The target is a DUF6978 family protein from Pediococcus ethanolidurans.

Target sequence: MTQMKNTSIDRLAPKDVEKLIQEIKKFLNHSVFHVPNRGRFVKEKSIIGTRSQIYYKFGIYRGNLTIKYSLHIRFFRNNVHLIRLCVNGSRHHNEDGSVIGPNHVHIYSFHDKHIESKAFNFSNFPFNELDSLEEAIIKFEKLVQLK

Starting minibinder sequence: NEFDYDRFYYETADILDEYGDEYLEEIFAFFRSILDSAEDPEVRRQVILALYYAIDKYAGDYKEEFLEQ

Folding the sequences together gives this model.
């Protein structure tokens, strides 16, 4: 078990967050799934960072409203999110006072002794609010190096 | 088994997706009662965390106020 990493994932610096996002990750159970064109879709997959040996969950959620969905990578140990995509969700108030629209990416942001799920608009990300869930999954898997 | 984080998280997301536009205050009151009934500190922490992330995509402006309590 990678217990020596516990403190590390509780206080990740921005540089370390970026390294974990870019690290090649593999599914623990290699299975193919098909994304329906509409309606509720929920999928969770266990994954591992190939260099860090950190275990994660990859979570996919779309409710009955087809245009609203989210994707995330969270640490298995504590369920804290490393990165999360929200499409057509709600606006988000960051702790710095900025207000980000309903289409955003959250990134793990440790500061002041706690972890903020800080939101950023899509400017520096490949996502588009018009992407289908299937298109967004492909883009997200590429972004987080998930194989 | 113990607290099932995945099940709780996605059930919370379902409630928010279906009702969050119109019944937000009632939904927050419901989540508050769940939180108040969680006796095990680790379960309570996991409930708070699940609500923190699930509410973010559906609740907007008042998420932090809810979680402060």
């Amino acid at each position: 078990m990678t217990q020596m990493k516990n403190t590390s994932i509780d206080r990740l610096a921005p540089k370390d967050v970026e390294k974990l996002i870019q690290e090649i990750k593999k599914f623990l159970n290699h299975s193919v799934f098909h994304v329906p064109n509409r309606g509720r879709f929920v999928k969770e997959k266990s994954i591992i960072g190939t260099r860090s040996q950190i275990y994660y969950k990859f979570g996919i959620y779309r409710g009955n409203l087809t245009i609203k969905y989210s994707l995330h990578i969270r640490f298995f140990r504590n369920n804290v999110h490393l990165i999360r995509l929200c499409v057509n969700g709600s606006r988000h108030h960051n702790e710095d006072g900025s207000v980000i629209g309903p289409n955003h990416v959250h990134i793990y942001s440790f500061h002041d002794k706690h972890i903020e799920s800080k939101a950023f608009n899509f400017s520096n990300f490949p996502f588009n609010e018009l992407d289908s869930l299937e298109e967004a999954i492909i883009k997200f898997e590429k972004l987080v190096q998930l194989k | 088994n113990e607290f099932d984080y995945d099940r709780f998280y996605y059930e919370t997301a379902d409630i928010l997706d279906e009702y969050g536009d119109e019944y937000l205050e009632e939904i927050f009151a419901f989540f508050r009662s769940i939180l108040d009934s969680a006796e095990d500190p680790e379960v309570r922490r996991q409930v708070i965390l699940a609500l923190y992330y699930a509410i973010d995509k559906y609740a907007g402006d008042y998420k932090e106020e809810f979680l402060e309590q």

Every structure and binding outcome described here is a computational prediction, not a measurement.

What does Tyr9Val do in the binder's first helix, where the tyrosine only grazes target His72 and His81?

Prediction: The variant is far inferior to the starting design by the score, and cannot be placed reliably on the target. Such light contacts hardly explain this, though valine's low helix propensity may contribute. The starting design remains the baseline, the best design so far, on which each round builds.

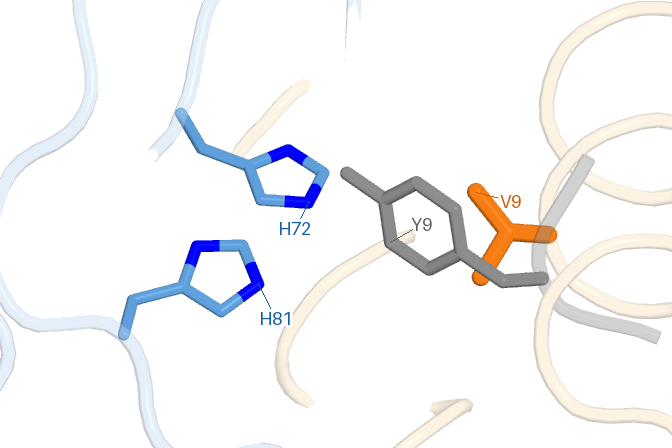
Tyr9Val overlaid on the baseline pose near target His72 and His81, with the old side chain gray, the new one orange and target residues blue. Each close-up shows one of several predicted models, with close polar atoms joined by dashes; a bond that most other predictions lack is treated as absent in the text.

Binder Asp14, on the same helix, forms a salt bridge with target Arg40 and hydrogen-bonds to target Tyr61. How does Asp14Asn fare?

Prediction: The edit is expected to weaken binding greatly and is discarded. No dependable bound arrangement emerges. Asparagine has nearly the same shape but no charge, which suggests that the salt bridge matters.

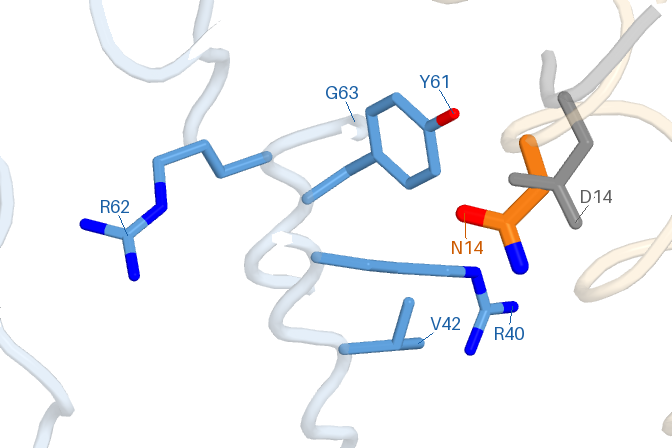
Asp14Asn overlaid on the baseline pose, with target Arg40 and Tyr61.

Binder Tyr5, early in the first helix, rests against target Arg74 and Asn79. What happens when Tyr5Phe removes its hydroxyl?

Prediction: The edit is neutral by the score, so the baseline stands. Phenylalanine meets the same residues, implying that the hydroxyl is dispensable.

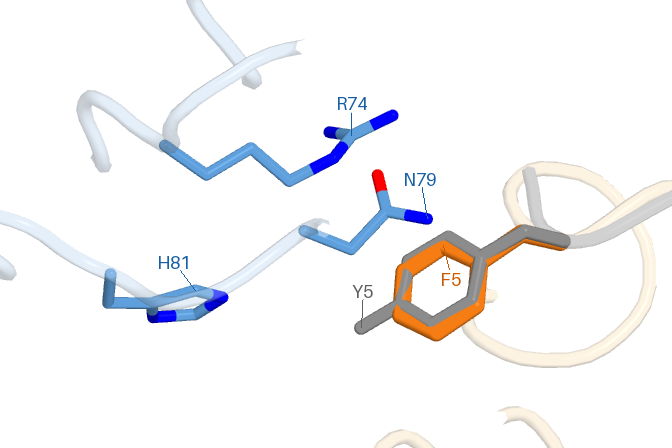
Tyr5Phe beside target Arg74, Asn79 and His81.

What about Ala13Leu, which enlarges a first-helix side chain lying against target Tyr61?

Prediction: This variant is superior by the score and becomes the baseline. Leucine also contacts Tyr61, and probably covers the aromatic ring more fully than alanine's methyl group can.

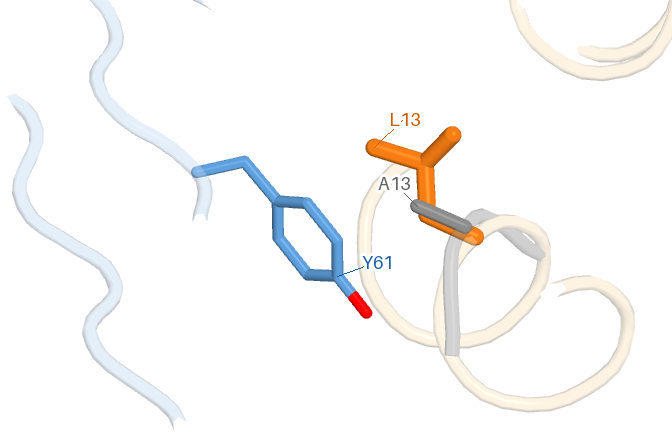
Ala13Leu beside target Tyr61.

Binder Glu2 lies in a loop and has no lasting contact with the target. Does Glu2Pro make a difference?

Prediction: Modelled binding is about the same, and glutamate stays. Proline makes no steady contact either, and its rigid backbone is presumably tolerated outside the helix.

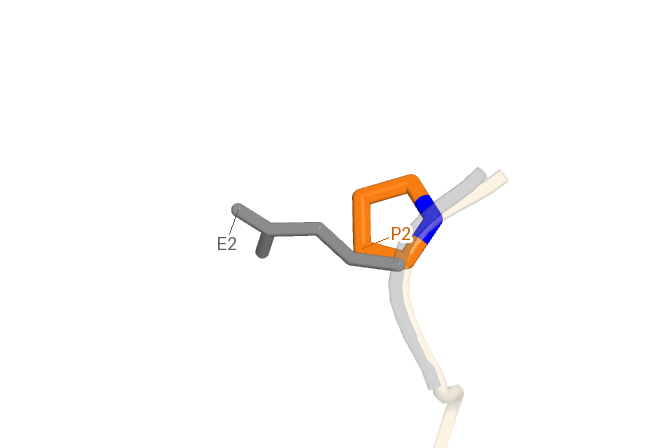
Glu2Pro, with no target residue near enough to draw.

How does Tyr5His fare, swapping the ring that lies against target Arg74 and Asn79 for a smaller, more polar one?

Prediction: By the score it is strongly deleterious, so tyrosine is retained. The binder no longer has a well-defined placement. Since phenylalanine is tolerated, the site seems to favor a larger, less polar ring than histidine's.

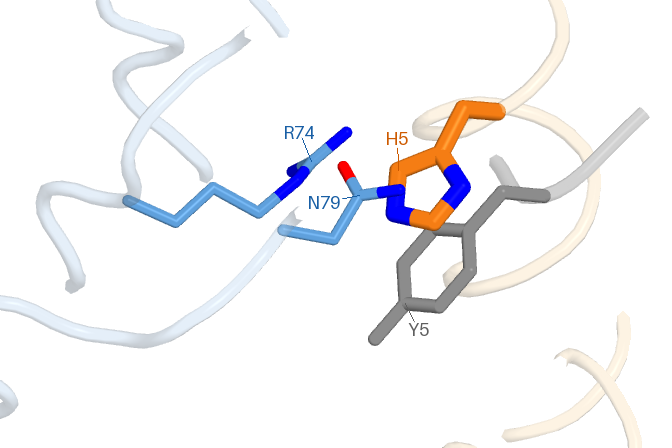
Tyr5His overlaid on the baseline pose, with target Arg74 and Asn79.

In the first helix, binder Tyr10 contacts target Val42, Glu44 and Tyr61, and hydrogen-bonds to that glutamate. What follows from Tyr10Ser?

Prediction: Binding is predicted to weaken sharply, and the edit is dropped. The modelled complex is too uncertain to show new contacts. Serine keeps a hydroxyl, but likely lacks the reach and surface to replace tyrosine.

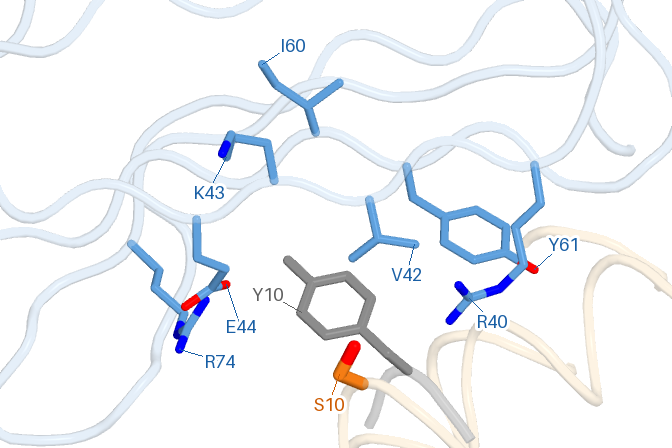
Tyr10Ser overlaid on the baseline pose, with target Val42, Glu44 and Tyr61.

In the second helix, binder Lys57 leans on target Ser70 and hydrogen-bonds through its backbone to target Ser90. What does reversing its charge with Lys57Glu do?

Prediction: The edit is computed to be beneficial and joins the baseline. Glu57 hydrogen-bonds to Ser70 and keeps the backbone links to Ser90, while binder Asp17 gains contacts with target Leu65 and Thr66. A carboxylate that reaches Ser70 plausibly suits this patch, which lies near the target's positively charged Lys68 and Arg84.

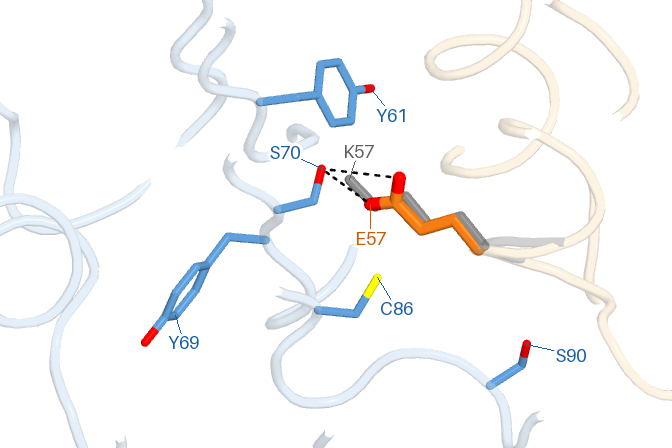
Lys57Glu among target Ser70, Cys86 and Ser90.

Next door, binder Tyr58 lies against target Tyr61 and Lys68. How does Tyr58Gln compare?

Prediction: It is expected to strengthen binding and is carried forward. Gln58 trades the ring's packing for a hydrogen bond to Lys68, whose charged tip may prefer an amide partner. Elsewhere, binder Tyr9 settles against target His72, and binder Asp17 loses its recently gained contacts.

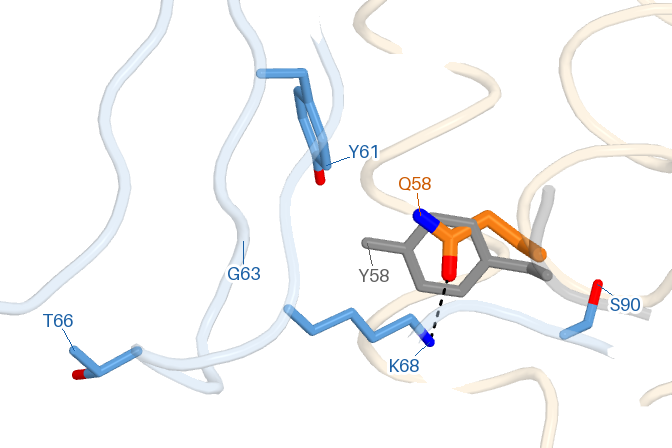
Tyr58Gln beside target Tyr61 and Lys68.

Binder Glu18, in the first helix, just brushes target Asn64. What comes of Glu18Ser?

Prediction: This round is a tie by the score, leaving the baseline unchanged. Serine touches Asn64 just as lightly, so the position appears peripheral. Binder Tyr9 loses its packing against target His72 at no evident cost.

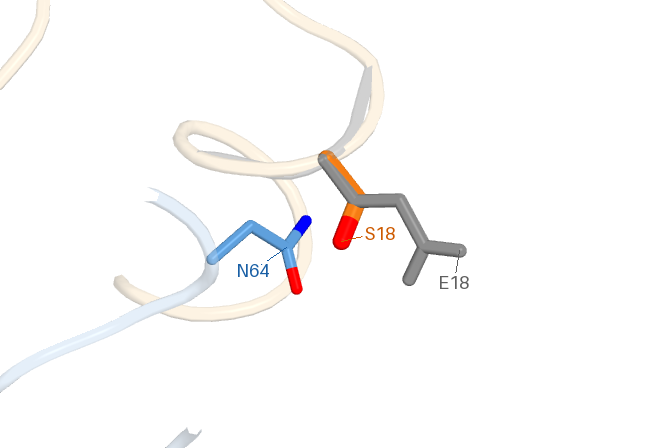
Glu18Ser near target Asn64.

Binder Glu57 hydrogen-bonds to target Ser70 and, through its backbone, to target Ser90. What if Glu57Arg puts a positive charge back?

Prediction: The variant is inferior by the score and is set aside. Arg57 retains backbone bonding to Ser90 but loses the Ser70 bond. Binder Gln58 parts from target Lys68, and binder Asp6 from the target's own Lys57, although binder Tyr52 gains a bond to the backbone of target Ser117. A bulky cation probably fits poorly among basic neighbors.

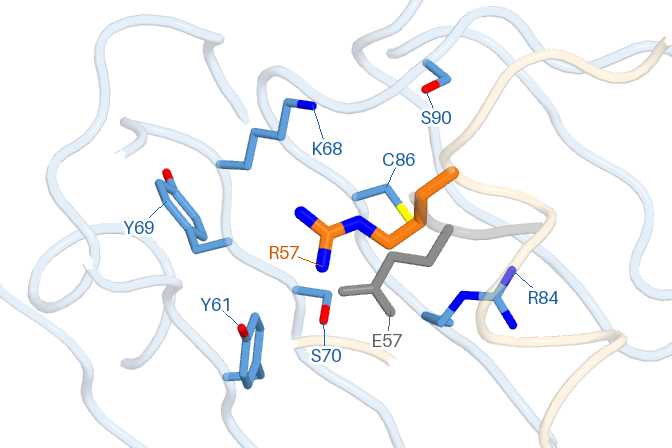
Glu57Arg among target Lys68, Ser70, Arg84 and Ser90.

And Glu57Asp, which keeps the charge but shortens the side chain bonded to target Ser70?

Prediction: Modelled binding weakens, so Glu57 stays. Asp57 keeps the backbone bonding to target Ser90, contacts target Cys86 and forms a salt bridge with target Arg84. However, the Ser70 bond disappears, as does the bond from binder Gln58 to target Lys68. Arginine loses these too, suggesting that reach and geometry count alongside charge.

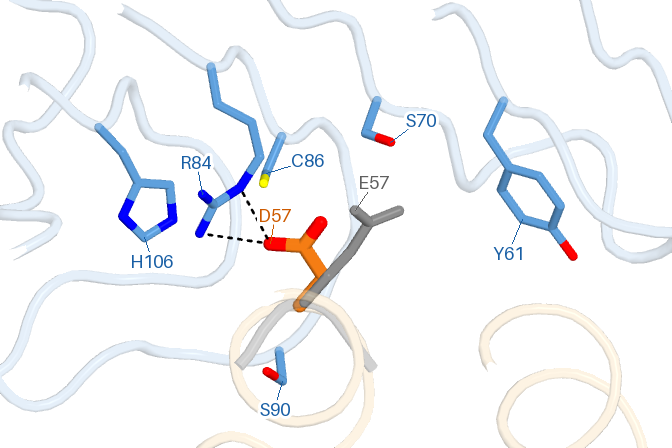
Glu57Asp among target Ser70, Arg84, Cys86 and Ser90.

From the second helix, binder Arg45 hydrogen-bonds to the backbone of target Asn78. What is the effect of Arg45His?

Prediction: The edit is computed to be neutral and is not adopted. Histidine has no persistent target contact, so the arginine's bond apparently contributes little.

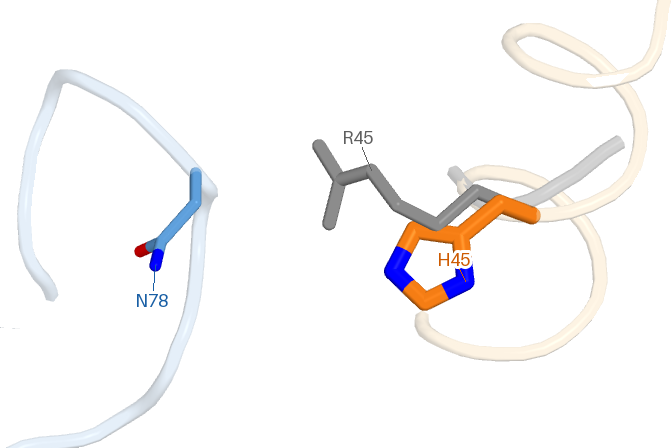
Arg45His near target Asn78.

Binder Leu13 sits against target Tyr61. How does an aromatic ring do there, with Leu13Tyr?

Prediction: Tyrosine is inferior by the score, and leucine remains. The ring still meets Tyr61, and binder Tyr9 and Glu57 gain contacts with target His81 and Cys86, respectively. Yet binder Tyr53 leaves target Val80, and binder Asp56 loses its backbone bond to target Ser90. The added bulk may nudge the second helix out of position.

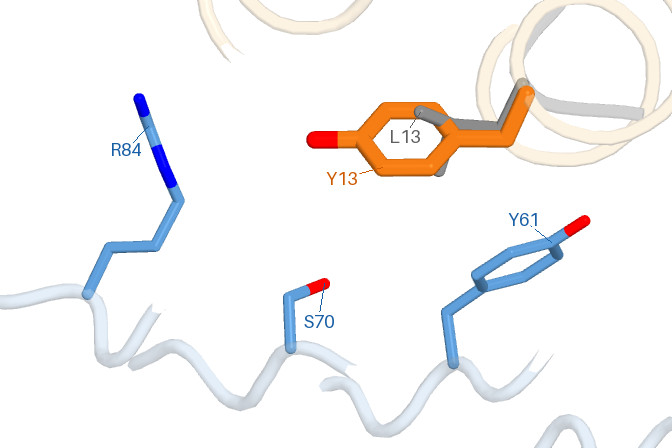
Leu13Tyr with target Tyr61, Ser70 and Arg84.

What if Leu13Asp instead gives target Tyr61 a short, charged neighbor in place of leucine?

Prediction: A large loss of binding strength is predicted, and the baseline holds. Aspartate still touches Tyr61, so the contacts alone do not explain the result. A likely cost is shielding a carboxylate from water without a compensating partner.

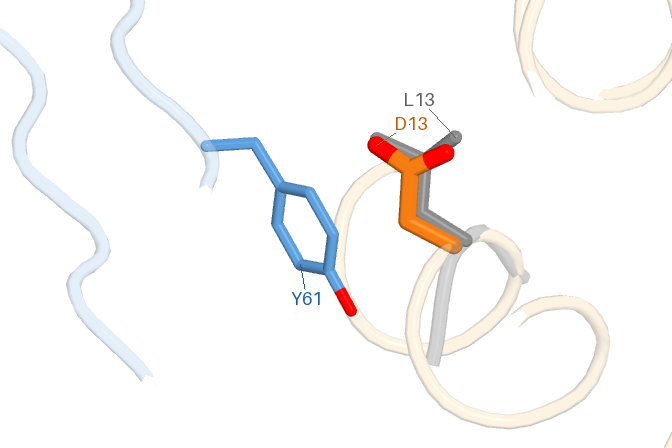
Leu13Asp beside target Tyr61.

Binder Asp17, in the first helix, hydrogen-bonds to the backbone of target Asn64. How does the nonpolar replacement Asp17Met fare?

Prediction: It is level with the baseline by the score and is not kept. Methionine lies along target Gly63, Asn64 and Leu65, perhaps making up in packing for the lost bond. Meanwhile, binder Glu57 gains contact with target Cys86, and binder Tyr9 slips off target His72.

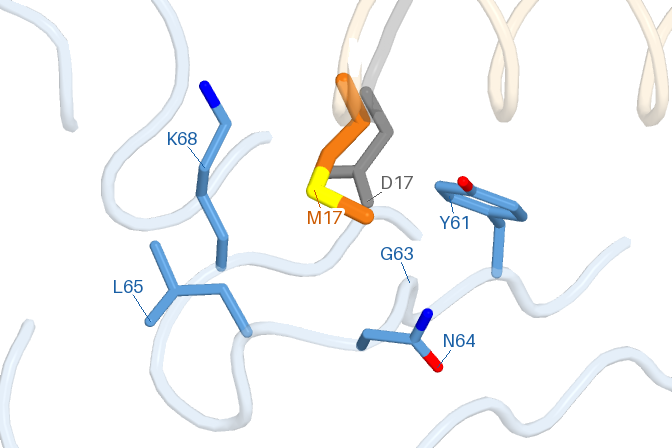
Asp17Met along target Gly63, Asn64 and Leu65.

In the third helix, binder Lys63 makes only glancing contact with target His92 and His93. What does Lys63Leu bring?

Prediction: The edit is beneficial by the score and enters the baseline. Leucine has no stable contact with the target, so the interface offers no direct explanation. An effect on the binder's own helix or overall charge is possible.

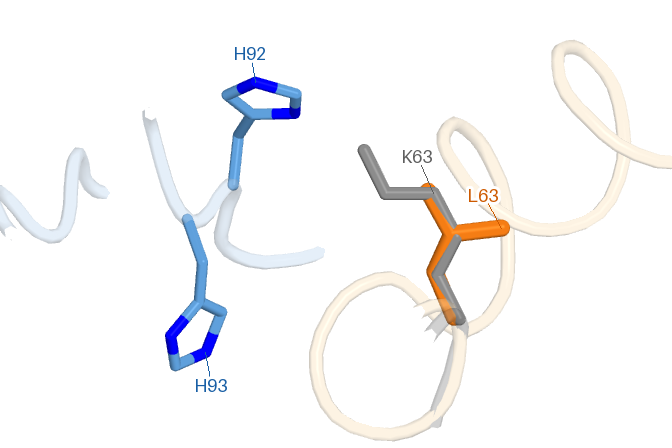
Lys63Leu near target His92 and His93.

Binder Tyr5 still rests on target Arg74 and Asn79. What happens when Tyr5Gln substitutes a flexible amide?

Prediction: The edit is expected to be strongly deleterious and is not retained. Gln5 touches Asn79 but not Arg74. Binder Asp56 and Glu57 lose hydrogen bonds at the target's Ser70 and Ser90 patch, while binder Asp17 and Glu18 gain contacts around target Leu65. Losing the ring may let the whole binder shift.

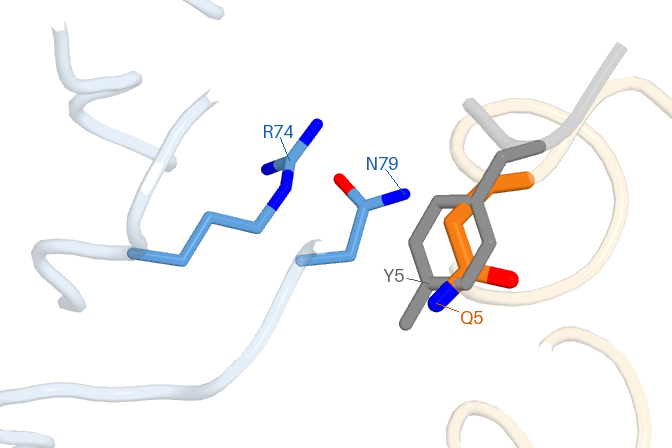
Tyr5Gln beside target Arg74 and Asn79.

How about Tyr5Leu, replacing the ring against target Arg74 and Asn79 with a branched hydrocarbon?

Prediction: By the score it is far inferior, and Tyr5 stays. Leucine likewise keeps only Asn79. Binder Tyr52 and Tyr53 gain contacts around target Ser117, but binder Asp6, Asp56 and Glu57 lose links to target Lys57, Ser90 and Ser70, respectively. Hydrophobicity alone seems insufficient, and the variants together suggest that Arg74 favors the flat face of a benzene ring.

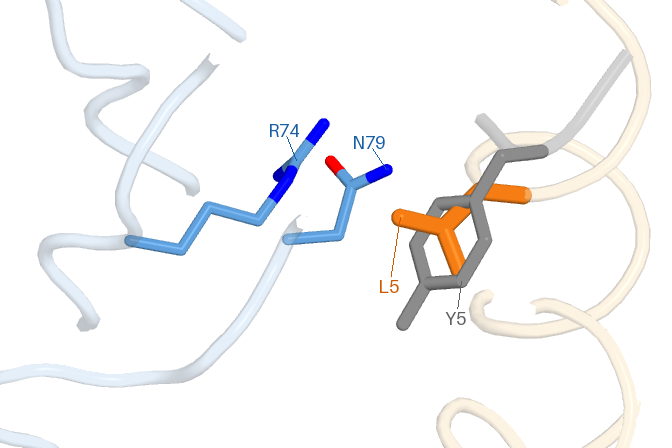
Tyr5Leu beside target Arg74 and Asn79.

The best design overall carries Ala13Leu, Lys57Glu, Tyr58Gln and Lys63Leu. It is far superior to the starting design by the score, and its interface is predicted with confidence.

Final sequence: NEFDYDRFYYETLDILDEYGDEYLEEIFAFFRSILDSAEDPEVRRQVILALYYAIDEQAGDYLEEFLEQ

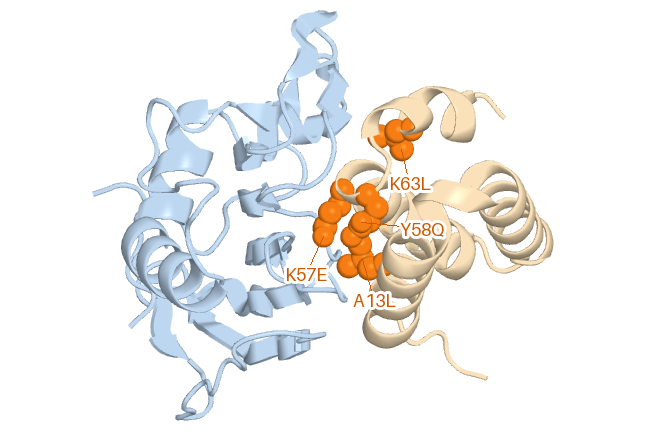
The final complex, with the target pale blue, the binder pale orange and side chains that differ from the start as orange spheres.

What, then, does this target want from a binder? On the first helix, the predictions favor tyrosine or phenylalanine at position 5 against target Arg74, and tyrosine at 10 across target Val42, Glu44 and Tyr61. They also favor a medium-sized nonpolar residue such as leucine at 13 against target Tyr61, and a negative charge at 14 facing target Arg40.

On the second helix, they favor glutamate at 57, long enough to reach target Ser70, and glutamine at 58 to bond with target Lys68. Leucine is preferred to lysine at 63 in the third helix, for reasons that remain unclear. The modelled interface also includes salt bridges from binder Asp6, Asp56 and Asp61 to basic target residues, and packing by binder Leu49, Tyr52 and Tyr53, though no round tests these positions. Binder positions 2, 17, 18 and 45 each tolerate the replacement tried.

The predictions argue most strongly against histidine, glutamine or leucine at binder position 5, valine at 9, serine at 10, aspartate at 13 and asparagine at 14. Less severely, they disfavor a bulky tyrosine at 13, and either a shorter acid or a positive charge at 57.